# A nanobody interface on a response regulator domain

A surface that mixes exposed aromatic and aliphatic side chains with carboxylates poses a double chemical problem: a binder must cover the nonpolar groups without leaving the charged ones stripped of water and unpaired. Here the surface belongs to a response regulatory domain-containing protein from Fibrobacterota, and the binder is a nanobody. All structures and outcomes are computed from models of the interface, not measured.

Target sequence: MATILIIDDDEQFNLMMKTALEVKGYEVETASNGREAKTLYQNKKYDVIVTDIIMPDVDGYEVILDLRRMGMSDRTIAVSAGGRTAADDYLLTAKHFDVAVTFNKPIDIQQFREKVEEIIKSHQ

Starting nanobody: QVQLVETGGGLVQPGGSLRLSCTASGFTFSRYSMTWYRQAPGKQRELVAVITSSGSMTNYTDSVRGRFTISRDNTKNMVYLQMNSLKPEDTAVYYCNVIALQSWGQGTQVTVSS

This is the structural model for those sequences.
Amino acid sequence: MATILIIDDDEQFNLMMKTALEVKGYEVETASNGREAKTLYQNKKYDVIVTDIIMPDVDGYEVILDLRRMGMSDRTIAVSAGGRTAADDYLLTAKHFDVAVTFNKPIDIQQFREKVEEIIKSHQ
Amino acid sequence: QVQLVETGGGLVQPGGSLRLSCTASGFTFSRYSMTWYRQAPGKQRELVAVITSSGSMTNYTDSVRGRFTISRDNTKNMVYLQMNSLKPEDTAVYYCNVIALQSWGQGTQVTVSS
Repeated sequence: MATILIIDDDEQFNLMMKTALEVKGYEVETASNGREAKTLYQNKKYDVIVTDIIMPDVDGYEVILDLRRMGMSDRTIAVSAGGRTAADDYLLTAKHFDVAVTFNKPIDIQQFREKVEEIIKSHQ
Repeated sequence: QVQLVETGGGLVQPGGSLRLSCTASGFTFSRYSMTWYRQAPGKQRELVAVITSSGSMTNYTDSVRGRFTISRDNTKNMVYLQMNSLKPEDTAVYYCNVIALQSWGQGTQVTVSS
């Protein structure tokens, strides 16, 4: 059973994404900030980690860099909302840190689930 | 109120050096990662460097790796960009940024020209 961690300070987003993935049979955990997330991913290996970039305190760049140090970049999905140009800047930055894929919010749930499945299968 | 003020830009010859500074106020500086971005005329703003809240990890875009160094002083609420071996393609307005607060400075102009 594949395990997924979703990191976003938007609780409604977390719930939406958790629900969408659980119906596909994944075990899904959520964190509302990078500090909480760090405790989780340091103590458990997740098959996919999804992180928002714009978060208070420990932001998504800190999470992404931490996961890269742990060899987890190819299991990392970065998501971002923002202004037209700001969102592009942040996701391009995440790509420089070798994340597996990036998504702009609002998320196309079908495409997102396909990418999650793709990442999981590539590591089987 | 979050404020970021960049200083240290200027005109420099190719091969020269500049040190940019960004003074931060209005938030708990030591809890946030800091980034430098740059924007050349007619181009999209691009990442230059990032430093984690404690300074323990840094990363750079490939075009500046080995030439630029990001650092921070959490006791002074400052982030720095030491820019060595400057090239004409480094010419841009440089911005300091706190991504988690979506806050940007007004920028400082760096011009590398003979």

Numbering is sequential along each chain and follows no antibody scheme. Mutations always refer to the nanobody, and each mutant is built on and compared with the current lead, the best design so far.

At the outset, the nanobody's CDR1 residue S33 hydrogen-bonds to target D59, and its framework residue Y37 to target Y61 and T93. CDR2 lies along target E62, L65, D66 and F97, while CDR3 meets target I53, I54, Y61 and Y90.

## CDR2 along the helical face

M57Q + N59P is predicted to be helpful and becomes the current lead. Methionine rests against target L65 and D66; glutamine keeps the leucine contact and hydrogen-bonds to the aspartate. Proline, like the asparagine it replaces, covers target L65 and F97, and its nonpolar ring plausibly suits them better. Nanobody R45 also gains a salt bridge to target D89, and nanobody Y60 a backbone hydrogen bond to target H96. Neither mutation can be credited alone.

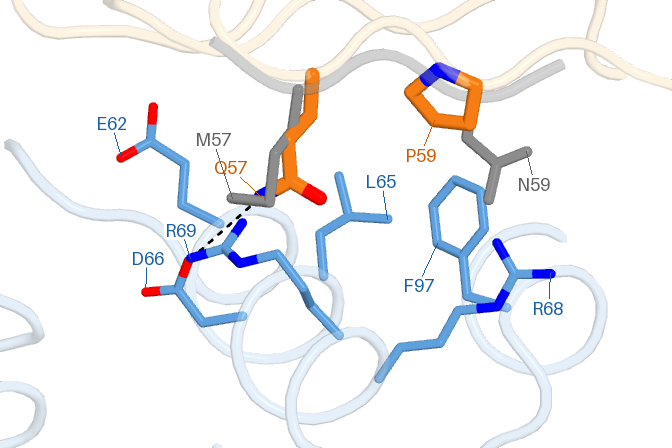
M57Q + N59P near target L65, D66 and F97, with old side chains in gray, new ones in orange and target residues in blue. The close-ups each come from a single predicted structure, whose polar contacts are dashed; the text follows the consensus of the predictions, so the two can differ.

## CDR3 at the target's tyrosines

I99F + Q102M weakens predicted binding. In the lead, nanobody I99 sits against target I53, Y61 and Y90, and nanobody Q102 against target I54 and Y90. The mutant cannot be placed reliably, so crowding by the phenyl ring is only a conjecture.

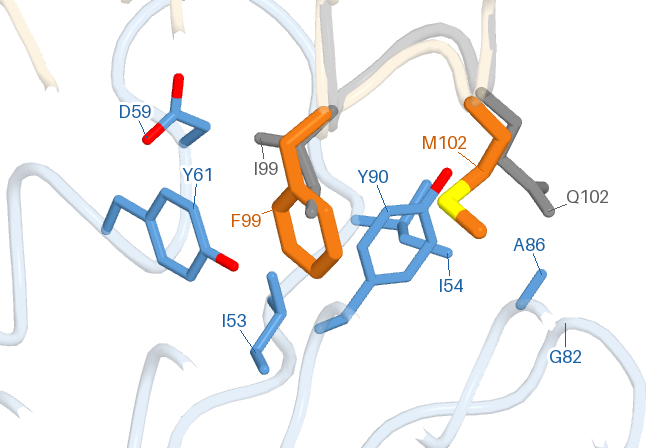
I99F + Q102M laid onto the earlier design's pose, near target I53, I54, Y61 and Y90.

I99R is predicted to be harmful, and its binding geometry is uncertain. A long, charged side chain is probably a poor substitute for isoleucine among the target's I53, Y61 and Y90.

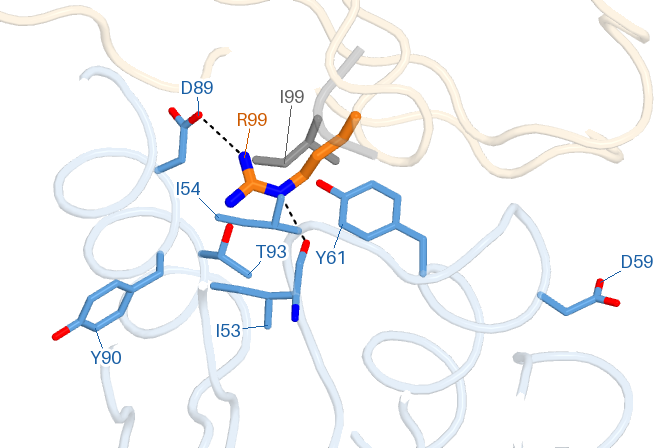
I99R with target I53, D59, Y61 and Y90.

I99P is predicted to be harmless, with essentially no change, and the lead stays as it is. Proline gives up target I53 but still touches Y61 and Y90, suggesting that the isoleucine contact is dispensable.

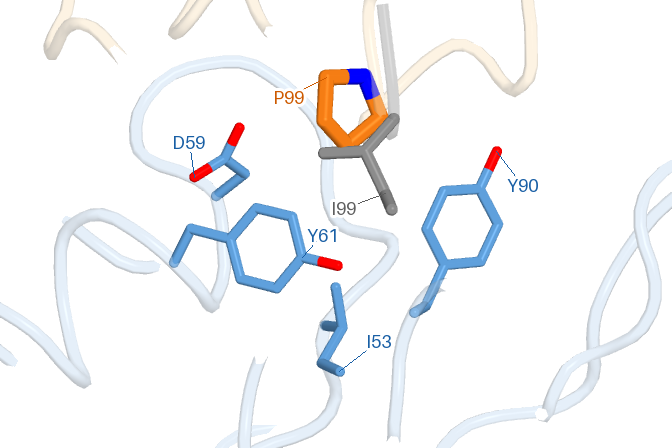
I99P with target I53, Y61 and Y90.

With I99V, predicted binding is much stronger, and this mutant takes over as the current lead. Valine retains target Y61 and Y90 and exchanges I53 for D59. Nanobody W104 now lies against target Y90 and hydrogen-bonds to it, although nanobody Q57 loses its bond to target D66. Removing one carbon may let the loop settle closer. Since compact proline brings no such gain, shape or backbone geometry probably matters as well as size.

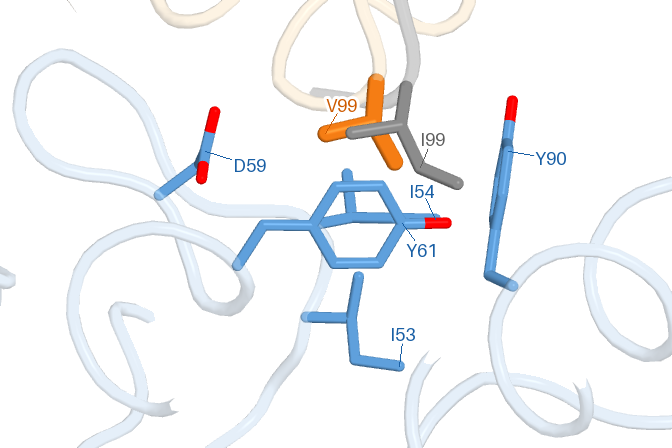
I99V with target I53, D59, Y61 and Y90.

## CDR1 and CDR3 around the central site

T35V is predicted to be harmful. Threonine only grazes target Y61, whereas valine makes fuller contact, but nanobody V99 loses touch with target D59. Replacing a hydroxyl with a methyl group may shift the neighboring packing enough to outweigh the added contact.

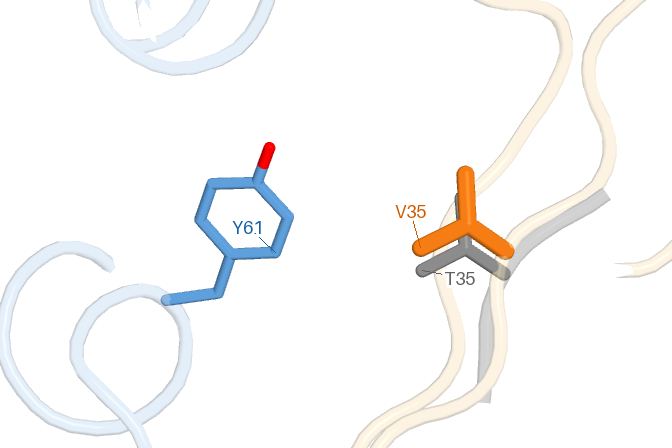
T35V beside target Y61.

For S33Q + T35V, predicted binding is far weaker. The lead's S33 hydrogen-bonds to target D59 and touches target E62, while this mutant has no dependable bound arrangement. The penalty exceeds that of T35V alone, suggesting that glutamine is too long for the serine's place.

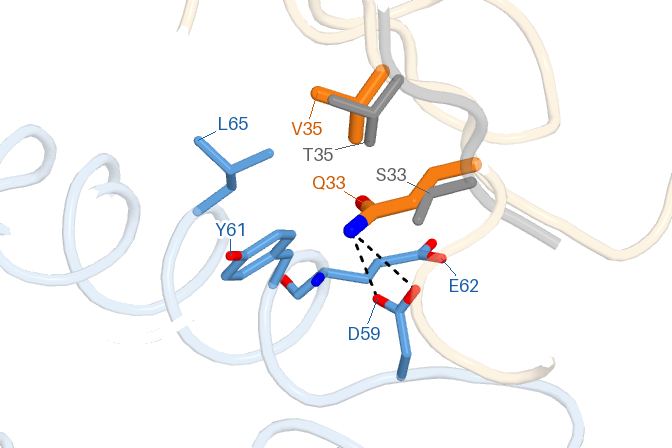
S33Q + T35V with target D59, Y61 and E62.

V99W + Q102M is predicted to be very harmful. Tryptophan keeps target Y61 and Y90 but loses D59, and methionine adds target Y90 to the existing I54 contact. Nanobody Q57 regains its bond to target D66. However, nanobody Y37 loses its hydrogen bond to target Y61, and target E62 loses both its contact with nanobody S33 and its bond to the backbone of nanobody S53. The bulky indole may wedge the partners apart, though methionine could contribute.

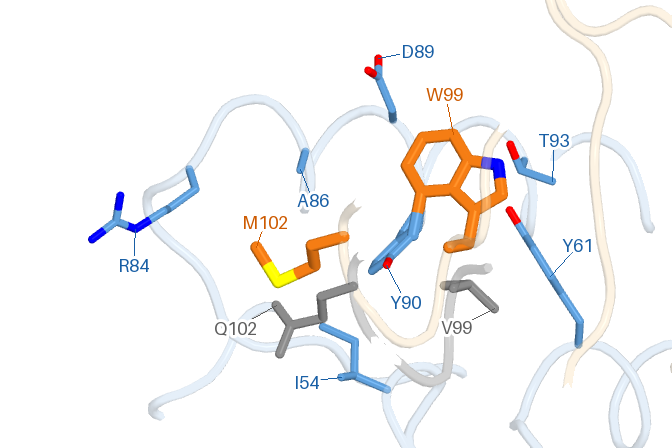
V99W + Q102M with target I54, Y61 and Y90.

Predicted binding is weaker with N97D. The asparagine just brushes target Y90, and the aspartate makes no lasting contact. Nanobody W104 leaves target Y90 for R84, giving up its hydrogen bond, and nanobody V99 parts from target D59. The asparagine may therefore help position its neighbors.

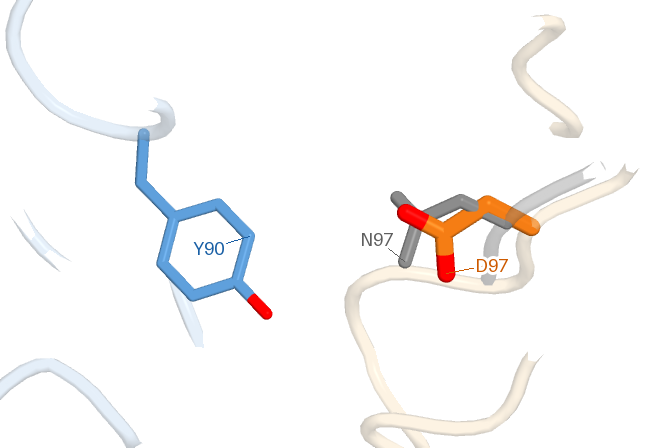
N97D beside target Y90.

S56Y + A100Y makes predicted binding much weaker. In CDR2, tyrosine covers target L65 and R69, where serine scarcely reaches R69. In CDR3, tyrosine trades alanine's contact with target D59 for I54, M55 and P56. Meanwhile nanobody Y32 loses target D57, nanobody S33 loses target E62, and nanobody Y37 no longer bonds to target Y61. The new aromatic contacts seem to come at the expense of the central fit, and either ring could be responsible.

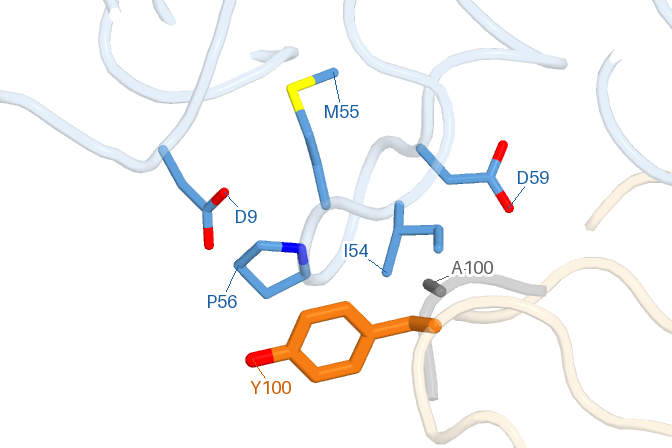
A100Y with target I54, M55, P56 and D59.

S33W + A100Y is predicted to be strongly harmful, and no trustworthy complex emerges. Both mutations replace small side chains touching target D59 with large rings, and tryptophan also removes the serine hydroxyl that bonds to it. Crowding is a reasonable but unconfirmed explanation.

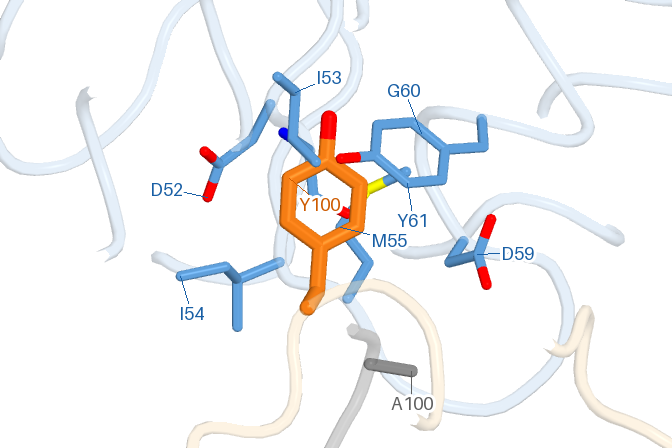
A100Y laid onto the earlier design's pose, near target I54, M55 and D59.

S33K leaves predicted binding far weaker, again without a credible placement. Lysine might seem a natural partner for target D59 and E62, but the serine already reaches both. Together with the glutamine and tryptophan mutants, this suggests that fit matters more here than opposite charge.

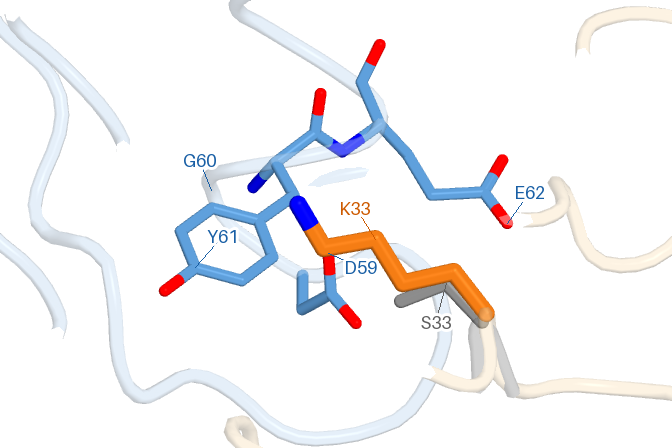
S33K laid onto the earlier design's pose, near target D59 and E62.

N97S is predicted to be very harmful. Serine gives up the asparagine's faint contact with target Y90, and nanobody W104 loses its hydrogen bond to that tyrosine. Contacts from nanobody V99 to target D59 and from nanobody S33 to target E62 also disappear. As with aspartate, the damage appears largely indirect, and the contacts do not clearly explain why serine costs more.

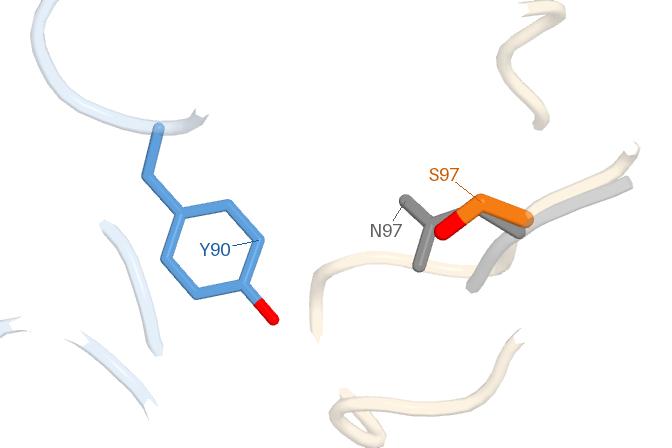
N97S beside target Y90.

## CDR2 and CDR3 on either side of the site

Predicted binding is much weaker for P59E + V99K, whose position on the target is unresolved. Glutamate replaces the proline covering target L65 and F97, and lysine replaces the valine against target D59, Y61 and Y90. Both put charge at largely nonpolar contacts, where shedding water is likely to be costly.

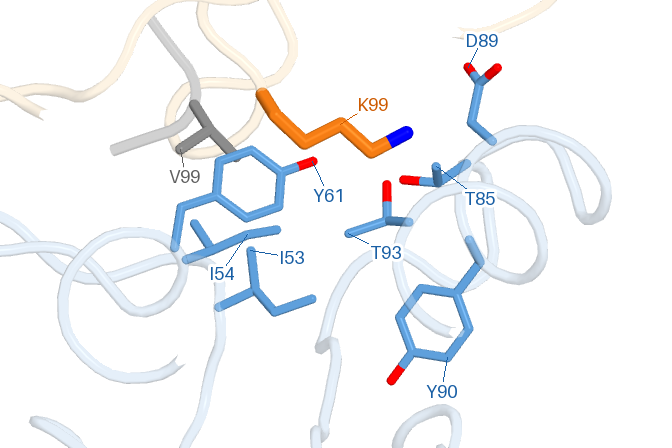
V99K with target I53, Y61 and Y90.

T52S + V99I is predicted to be highly harmful. Threonine rests on target E62, whereas serine only skims E62 and L65. Isoleucine returns to target I53 in place of D59, and nanobody W104 loses both its packing and its hydrogen bond with target Y90. This reverses the changes seen there with I99V, so isoleucine probably accounts for much of the loss; the serine's share is unknown.

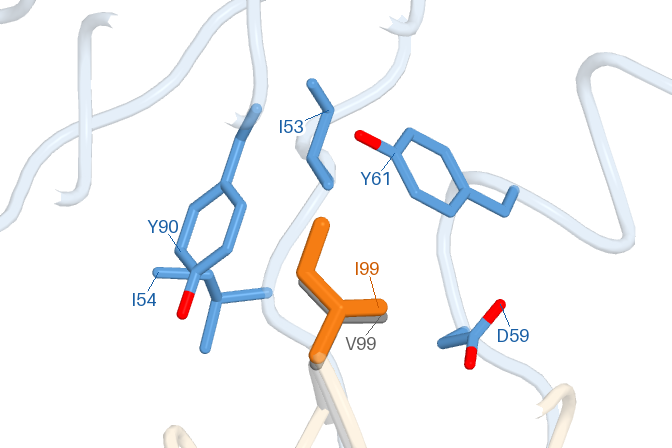
V99I with target I53, D59, Y61 and Y90.

P59V gives weaker predicted binding. Valine keeps target L65 and F97 and adds H96, and nanobody T52 gains target L65. Yet nanobody L47 loses target F97, and the hydrogen bonds from nanobody Y60 to target H96 and from nanobody W104 to target Y90 break. Proline may supply a backbone constraint that nonpolar character alone cannot replace.

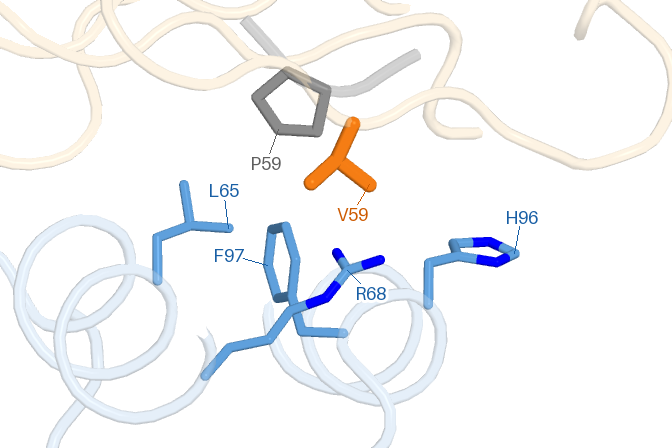
P59V with target L65, H96 and F97.

Q102D is predicted to be helpful and is carried forward as the current lead. Glutamine touches target I54; aspartate keeps that contact, adds target Y90 and hydrogen-bonds to it. Nanobody N97 now also bonds to target Y90, and nanobody V50 gains contact with target Y61. A short carboxylate is a good acceptor for a tyrosine hydroxyl, which plausibly explains the gain.

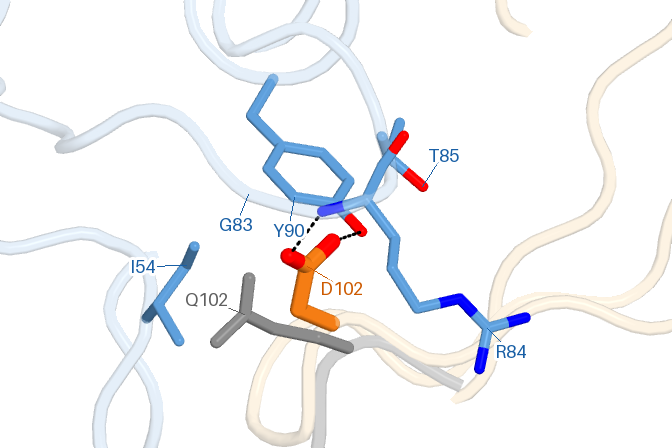
Q102D with target I54 and Y90.

T52N + S103G is predicted to be harmful. Asparagine, like serine before it, only grazes target E62 and L65, while glycine stays as marginal to target Y90 as the serine it replaces. Nanobody L47 loses target F97, and nanobody V50 loses target Y61. Threonine's branched shape may support this packing, but added flexibility from glycine cannot be excluded.

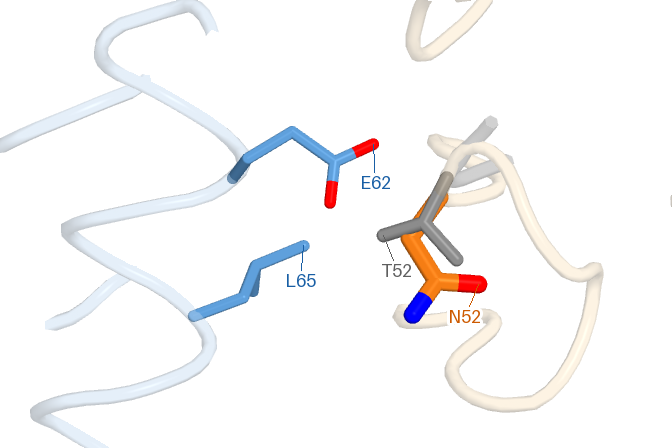
T52N with target E62 and L65.

With S54D + A100G, predicted binding is stronger, and both mutations enter the lead. Neither serine nor aspartate at nanobody position 54 holds a persistent target contact. Glycine exchanges alanine's packing on target D59 for glancing contacts with I54, M55, P56 and D59. Nanobody R31 now touches target D57, and nanobody Y32 hydrogen-bonds to that residue's backbone. Removing the methyl group may let CDR1 approach more closely, although the two mutations are not separated.

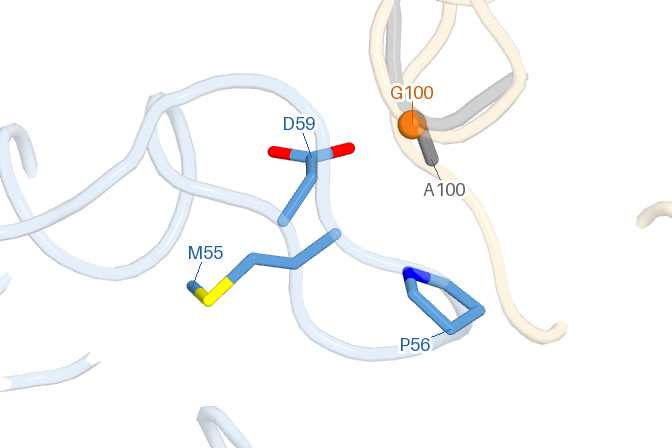
A100G with target M55, P56 and D59.

## The whole interface

The best design overall carries S54D + M57Q + N59P + I99V + A100G + Q102D. Its predicted binding is much stronger than that of the starting nanobody, and its interface is modelled with confidence.

Final nanobody: QVQLVETGGGLVQPGGSLRLSCTASGFTFSRYSMTWYRQAPGKQRELVAVITSDGSQTPYTDSVRGRFTISRDNTKNMVYLQMNSLKPEDTAVYYCNVVGLDSWGQGTQVTVSS

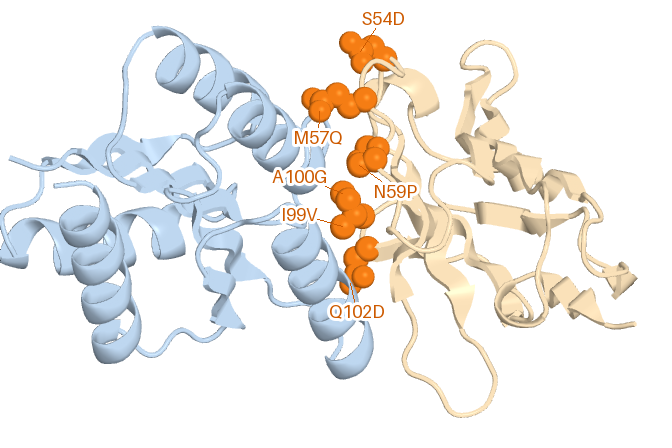
The whole final complex, with the target in pale blue, the nanobody in pale orange and side chains that differ from the start as orange spheres.

The predictions favor a close fit around the target's Y61 and Y90. Nanobody position 99 does best with valine, a small, branched, nonpolar residue that touches both rings. Target Y90 is best served by hydrogen-bonding partners, here nanobody N97, D102 and W104, while nanobody Y37 bonds to target Y61 and T93.

At the target's acidic D59 and E62, the models favor short hydroxyl-bearing side chains: nanobody S33, T52 and S53. Target L65 and F97 suit compact nonpolar cover, with proline preferred at nanobody position 59 and support from L47 and V50. Glycine at nanobody position 100 and glutamine at 57 belong to the favored design, though each is tested only as part of a pair.

The predictions argue against long or bulky side chains at nanobody positions 33, 99 and 100, against positive charge at 33 or 99, and against replacing N97 with aspartate or serine. An added contact is not expected to help if it dislodges the packing and hydrogen bonds around the target's two tyrosines.